# A minibinder against a Bacillota PRD domain-containing protein

An arginine stood out on this site, its long, positively charged side chain lying among histidines, tyrosines and leucines. The target was a PRD domain-containing protein from Bacillota, and the binder had 68 residues. Every structure and binding effect here, however plausible, was computed and never measured.

The target: MNAESETATDQNLAYEITDIVKEIEDIVKAYYHTEFDESSLNYYRFITHLKFFAQRLLSGKHYDDEDDDLLNTLQKRYADAYRCTEEVKAFIAKKYHYEISGTELLYLTVHIKRLVKNL

The starting binder: ELEKAAKRLARYRQIFRSLFGGEDAEFEDEEDLKEFLNYFKDVLEDYAKINPKKGKKFLKEIREVESQ

This is the structural model for those sequences.
């Protein structure tokens, strides 16, 4: 493998990751009708985790089977953040033809909840 | 100081992997993973009412790392 081929592939992947992260961020901003403090640690962590999610999406990587009772419990506990995550799921399914798993829903919801708790 | 923090992070990562069934190194920062698990700990407390064995197991593991 030569460095130019890997570099070109990395640049294409970086553009796609950036697009996915921006699109998800825009959905969350629209859902909560707010902007986020881009200098905050919680924002940095949220964006970092969205980048990892985008990498899994683009590679076709999935977490193993989810526990439905655990997902339902999270949905009840963090209902508002879960509804926001459902909008993300619907968008990703429509645009990227990728079914976000229950496990991905669990931790996207927690990341969104953590981001918006202090709003 | 750094060695203890690395051990706690490794333990938190083991809990995450056991709970979510996958390998994920996206939590490079102990505080990030600790806070994530704290939000999830609230979910586990409710979950333990449905599945006491699994819920109590994970709650115990999280609390043990917190006491380090």
């Amino acid at each position: 493998m030569n460095a130019e081929s890997e570099t070109a592939t990395d640049q294409n992947l970086a553009y796609e990751i950036t697009d996915i992260v921006k699109e998800i961020e825009d959905i969350v901003k629209a859902y909560y009708h707010t902007e986020f403090d881009e200098s905050s640690l919680n924002y940095y962590r949220f964006i970092t985790h969205l980048k990892f999610f985008a990498q899994r999406l683009l590679s076709g990587k999935h977490y193993d089977d989810e526990d439905d009772d655990l997902l339902n419990t999270l949905q009840k506990r963090y209902a508002d953040a879960y509804r926001c995550t459902e909008e993300v799921k619907a968008f990703i399914a429509k645009k990227y033809h990728y079914e976000i798993s229950g496990t991905e829903l669990l931790y996207l919801t927690v990341h969104i909840k953590r981001l918006v708790k202090n709003l | 100081e750094l060695e203890k923090a690395a051990k706690r992070l490794a333990r938190y990562r083991q809990i995450f992997r056991s709970l979510f069934g996958g390998e994920d190194a996206e939590f490079e920062d102990e505080e990030d993973l600790k806070e994530f698990l704290n939000y999830f700990k609230d979910v586990l407390e409710d979950y333990a009412k449905i599945n006491p064995k699994k819920g109590k197991k994970f709650l115990k593991e999280i609390r043990e790392v917190e006491s380090q």

Each variant changed only the binder and was compared with the parent sequence, the best design up to that point.

## The binder's second helix

Owing to glutamate 35 to phenylalanine and tyrosine 47 to methionine, the complex was predicted to weaken sharply. Glu35 had formed a salt bridge with the target's Arg45, while Tyr47 had hydrogen-bonded to target Asp67 and rested against Asp69, Leu70 and Thr73. Neither replacement could supply those polar bonds, but no reliable pose emerged to show which mattered.

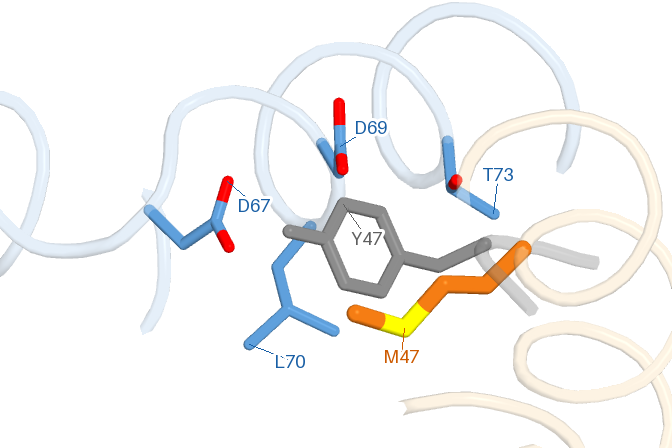
Tyrosine 47 to methionine near target Asp67, Asp69, Leu70 and Thr73, with the old side chain gray, the new one orange and target residues blue. Here and below, any dashes link polar atoms that lie close in one sampled model; some don't hold up in repeat predictions, and the text doesn't count them.

Incorporating glutamate 35 to aspartate and aspartate 46 to glutamate left predicted affinity about the same. The shorter acid at 35 switched from the target's Arg45 to Arg114, while the longer one at 46 lost its bridge to target Arg77. The parent sequence stayed.

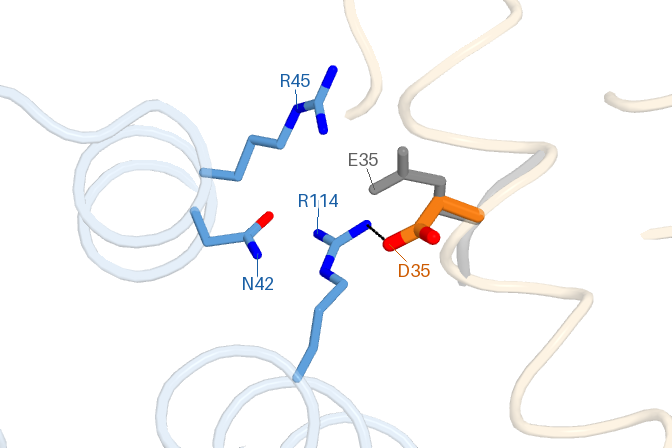
Glutamate 35 to aspartate, with target Arg45 and Arg114.

With tyrosine 39 to tryptophan and valine 43 to leucine, predicted binding went down. Tryptophan kept the tyrosine's contacts with target Val110, Lys113 and Arg114 and reached Lys117, but leucine shifted from target Arg77 and Tyr78 toward Leu70. The added bulk may have disturbed the fit.

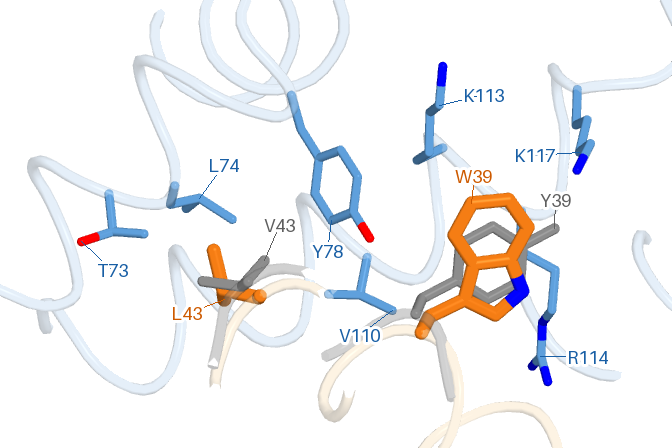
Tyrosine 39 to tryptophan and valine 43 to leucine, with target Leu74, Tyr78 and Arg114.

In the variant with glutamate 23 to aspartate, tyrosine 39 to valine and lysine 41 to glutamate, the modelled hold was essentially unchanged, so the parent sequence remained. Valine preserved the tyrosine's contacts, including a backbone hydrogen bond to target Tyr78, suggesting that the ring was dispensable. Positions 23 and 41 had little or no contact.

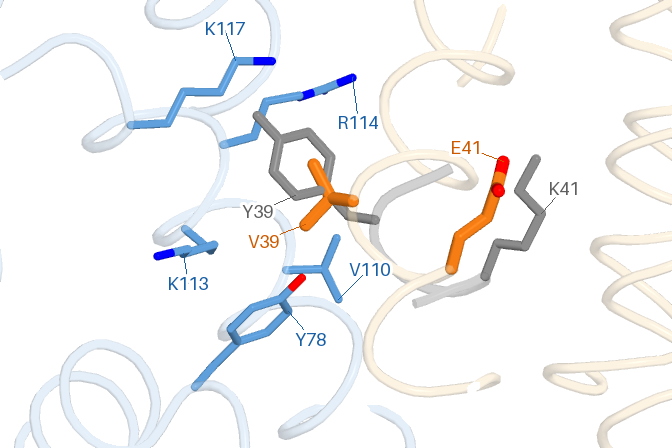
Tyrosine 39 to valine and lysine 41 to glutamate, with target Tyr78, Val110 and Arg114.

## The loop and the helices beyond it

Versus the parent sequence, glutamate 26 to leucine with aspartate 42 to asparagine was predicted to bind about equally well and was not kept. Leucine, in the loop, still touched target Phe52 but lost a hydrogen bond to His49. Asparagine lay against target Arg77 without the former salt bridge. New contacts elsewhere, including binder Phe20 with target Leu70, may have compensated.

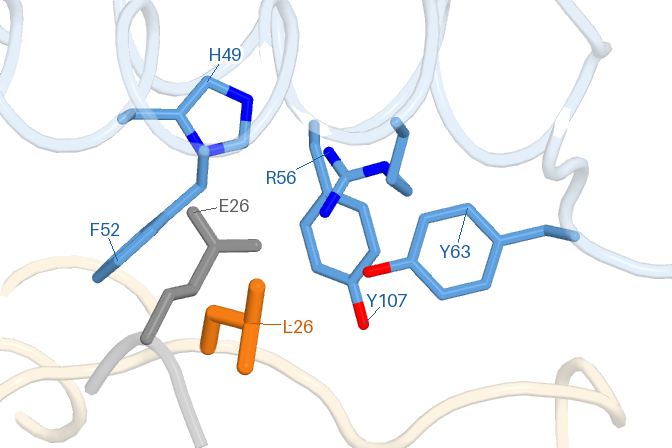
Glutamate 26 to leucine, with target His49 and Phe52.

After aspartate 24 to tyrosine and phenylalanine 40 to methionine, the modelled complex stayed about as stable, and neither change was retained. Position 24 never settled against the target. Methionine only grazed target Leu70 and Leu74, where the ring had nestled, so that packing seemed to contribute little.

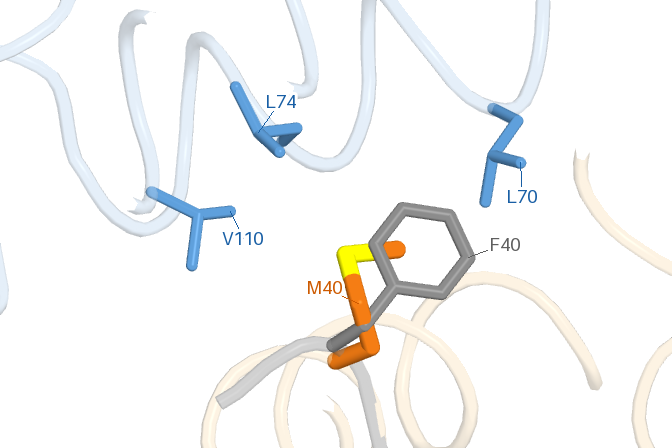
Phenylalanine 40 to methionine, with target Leu70, Leu74 and Val110.

Incorporating glutamate 35 to aspartate, tyrosine 39 to valine and lysine 54 to arginine boosted predicted affinity, and this became the parent sequence. Asp35 left target Arg45 to bridge both Arg114 and Lys117, while Val39 lay against target Tyr78. Arg54, in the third helix, kept the lysine's bridge to target Asp67. The first two changes had appeared in neutral variants, so the gain could have come from the arginine or the combination.

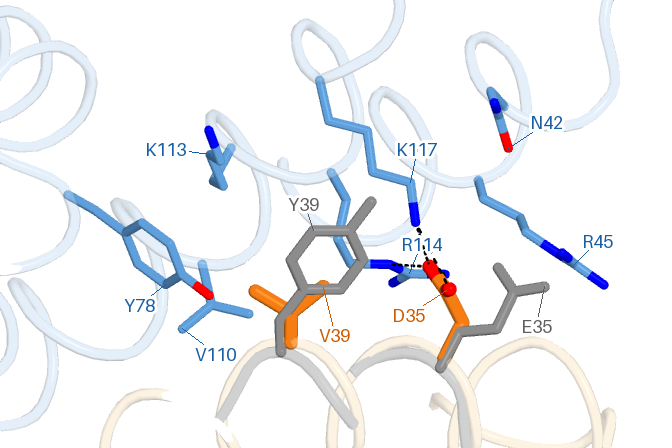
Tyrosine 39 to valine and glutamate 35 to aspartate, with target Tyr78, Arg114 and Lys117.

With glutamate 26 to lysine, phenylalanine 36 to glutamine and arginine 54 to glutamate, predicted binding fell steeply. No dependable arrangement was found. In this parent, Glu26 had bridged target Arg56, so both charge reversals probably set like charges together, at Arg56 and Asp67. Glutamine also removed a ring lying against target Val110, His111 and Arg114.

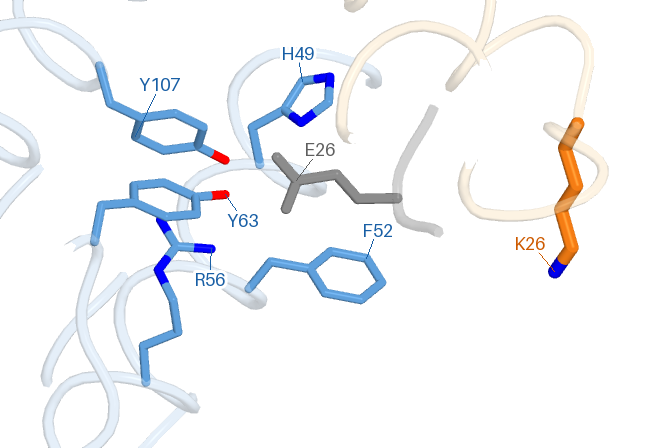
Glutamate 26 to lysine, overlaid on the parent's pose near target His49, Arg56 and Tyr107.

In the variant with aspartate 32 to asparagine, leucine 44 to phenylalanine and aspartate 46 to glycine, the computed hold was weaker. Asn32 hydrogen-bonded to target Arg45 and Arg114 but lacked the charge to bridge Arg114. Gly46 gave up target Arg77, and glycine tends to destabilize helices. Phe44's closer contact with target Leu70 apparently did not compensate.

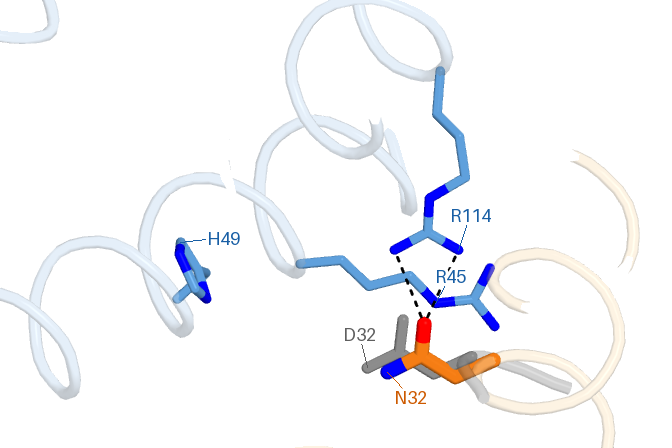
Aspartate 32 to asparagine, with target Arg45, His49 and Arg114.

Versus the parent sequence, glutamate 26 to valine with isoleucine 50 to methionine was predicted to bind far worse. Methionine still touched target Asp69, but valine kept only target Phe52, losing polar bonds to His49, Arg56 and Tyr107. Leucine had been tolerated at 26 earlier, so perhaps the glutamate mattered more in this parent, or valine's branching suited the loop poorly.

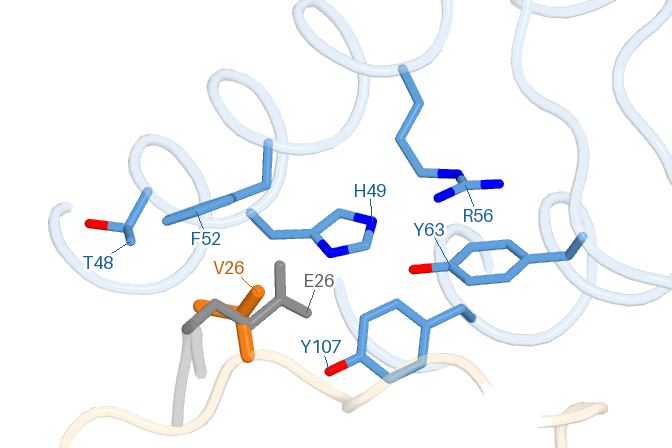
Glutamate 26 to valine, with target His49, Phe52, Arg56 and Tyr107.

## The nonpolar contacts and their charged neighbors

Owing to phenylalanine 36 to histidine, valine 43 to tryptophan and aspartate 46 to tryptophan, the predicted complex weakened greatly. The binder could not be placed with confidence. Val43 had fitted among target Thr73, Leu74, Arg77 and Tyr78, where tryptophan plausibly lacked room, though the more polar ring at 36 and the lost acid at 46 could also have contributed.

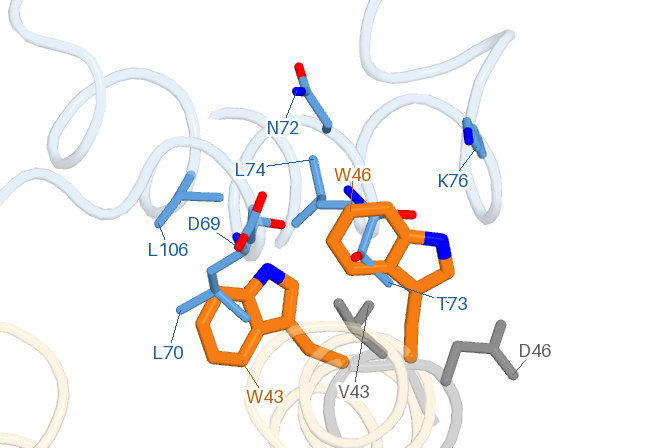
Valine 43 and aspartate 46 to tryptophan, overlaid on the parent's pose near target Leu70, Thr73 and Leu74.

Incorporating phenylalanine 16 to alanine and leucine 44 to phenylalanine reduced predicted affinity. Phe16, in the first helix, had leaned on target Tyr63 and Tyr107, and alanine reached neither. Phe44 again met target Leu70, and its presence in a second weaker variant left the cause uncertain.

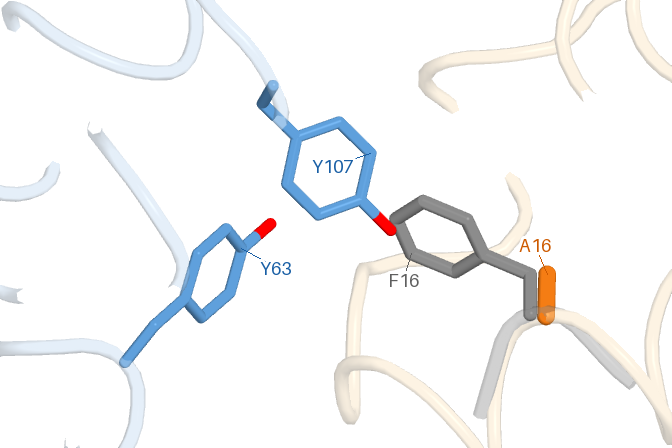
Phenylalanine 16 to alanine, with target Tyr63 and Tyr107.

With glutamate 31 to leucine, aspartate 32 to serine and tyrosine 47 to alanine, predicted binding dropped drastically. No trustworthy pose resulted. Glu31 had only brushed target Arg45, so the likelier causes were losing Asp32's bonds to target His49 and Arg114 and Tyr47's broad contact around target Leu70.

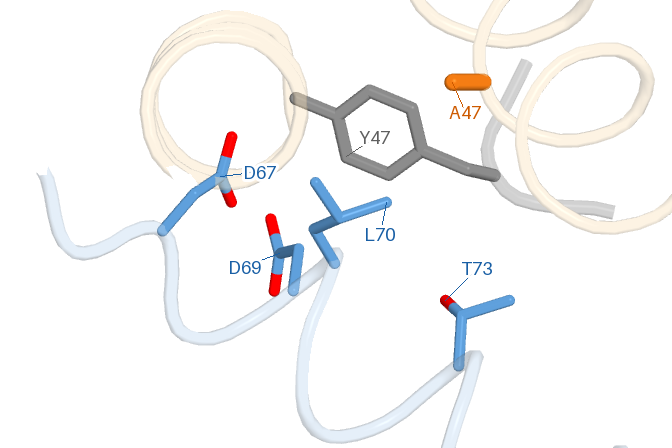
Tyrosine 47 to alanine, overlaid on the parent's pose near target Asp67, Leu70 and Thr73.

In the variant with valine 39 to histidine and aspartate 46 to glutamate, the modelled hold was weaker. Histidine kept the backbone bond to target Tyr78 but withdrew from Val110 and Lys113. Glu46 again missed target Arg77, a loss tolerated before, which pointed toward histidine as the poorer fit.

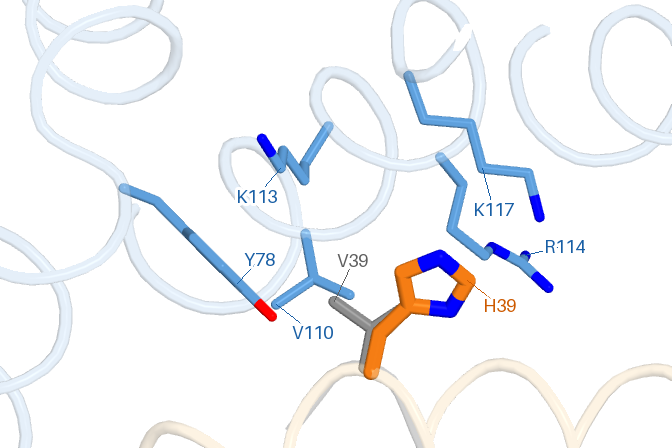
Valine 39 to histidine, with target Tyr78, Val110, Lys113 and Arg114.

Versus the parent sequence, phenylalanine 36 to threonine with isoleucine 50 to valine was expected to bind much worse. Threonine hydrogen-bonded to target Arg114 but no longer covered Val110, and valine scarcely reached target Asp69. Binder Asp35 also lost both its bridges and turned to target Arg45, suggesting that the ring had helped seat its neighbors.

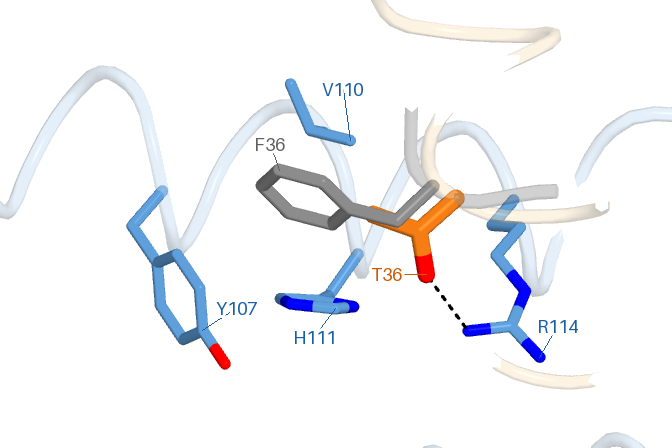
Phenylalanine 36 to threonine, with target Val110, His111 and Arg114.

Owing to phenylalanine 20 to arginine and valine 43 to threonine, the computed complex weakened severely. Arginine stayed near target Tyr63, Thr103 and Tyr107 but lost Leu106, while threonine lost target Arg77 and Tyr78. Both put polar groups against largely nonpolar surfaces, probably at a cost in shedding water.

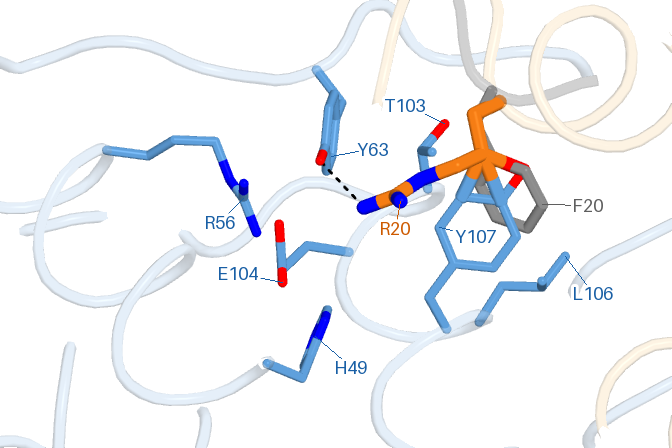
Phenylalanine 20 to arginine, with target Tyr63, Thr103, Leu106 and Tyr107.

## Around the target's arginines

Incorporating aspartate 32 to tryptophan and tyrosine 47 to arginine greatly reduced predicted affinity. The binder's placement became uncertain. Tryptophan put uncharged bulk where a small acid had sat among target Arg45, His49 and Arg114. Arginine might have suited target Asp67 and Asp69, but presumably could not replace the ring against Leu70.

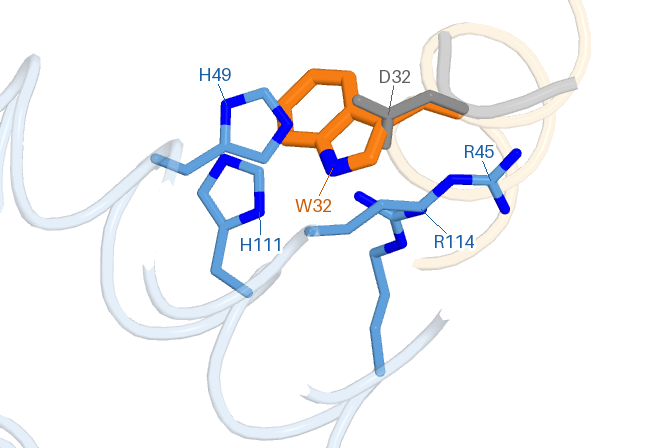
Aspartate 32 to tryptophan, overlaid on the parent's pose near target Arg45, His49 and Arg114.

With phenylalanine 40 to leucine and aspartate 42 to glutamate, predicted binding went up, and both changes were kept. Leucine left target Leu70 and Leu74 and only skimmed Leu106 and Val110. Glutamate retained the aspartate's hydrogen bond to target Tyr78 and added a salt bridge to Arg77. Its longer reach plausibly helped, though the changes were not tested separately.

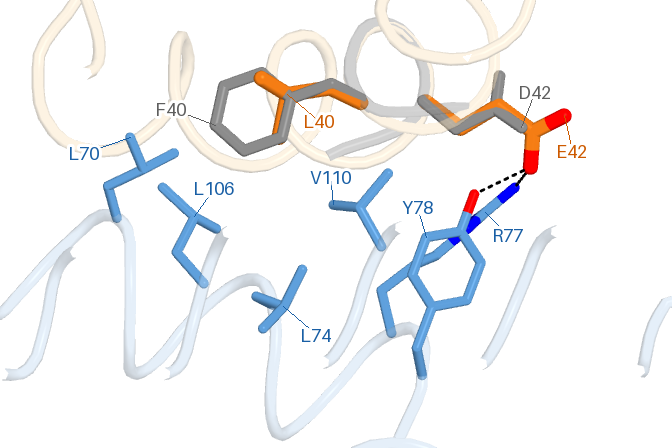
Phenylalanine 40 to leucine and aspartate 42 to glutamate, with target Arg77, Tyr78, Leu106 and Val110.

## The whole interface

That variant was the best overall, with a confidently modelled interface and far better predicted binding than the start. It carried Asp35, Val39, Leu40, Glu42 and Arg54.

The final binder: ELEKAAKRLARYRQIFRSLFGGEDAEFEDEEDLKDFLNVLKEVLEDYAKINPKRGKKFLKEIREVESQ

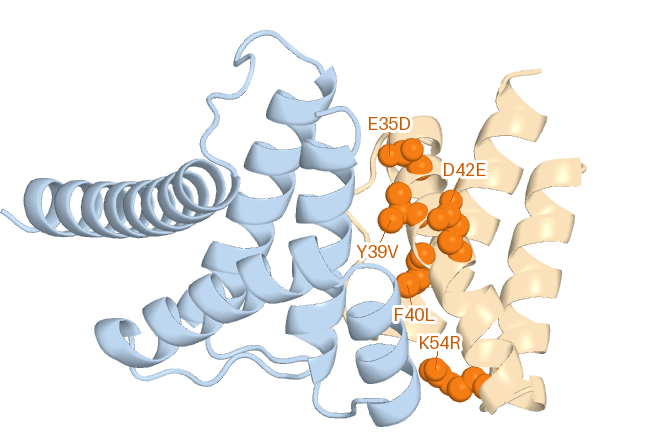
The final complex, with the target pale blue, the binder pale orange and the changed side chains as orange spheres.

The predictions favored a nonpolar center edged with complementary charges, although the grouped changes left individual contributions uncertain. On the binder, that meant phenylalanines at 16, 20 and 36 over the target's Tyr107 region, tyrosine at 47 beside target Asp67 and Leu70, and compact valines at 39 and 43. Position 40 did not need a ring.

Acids were favored at binder position 26 for target Arg56, at 32 and 35 for Arg114, and at 42 and, less critically, 46 for Arg77. A positive side chain at 54 suited target Asp67. The predictions argued against reversing these charges, crowding positions 32 and 43, making the nonpolar center more polar, or giving up the rings at 36 and 47.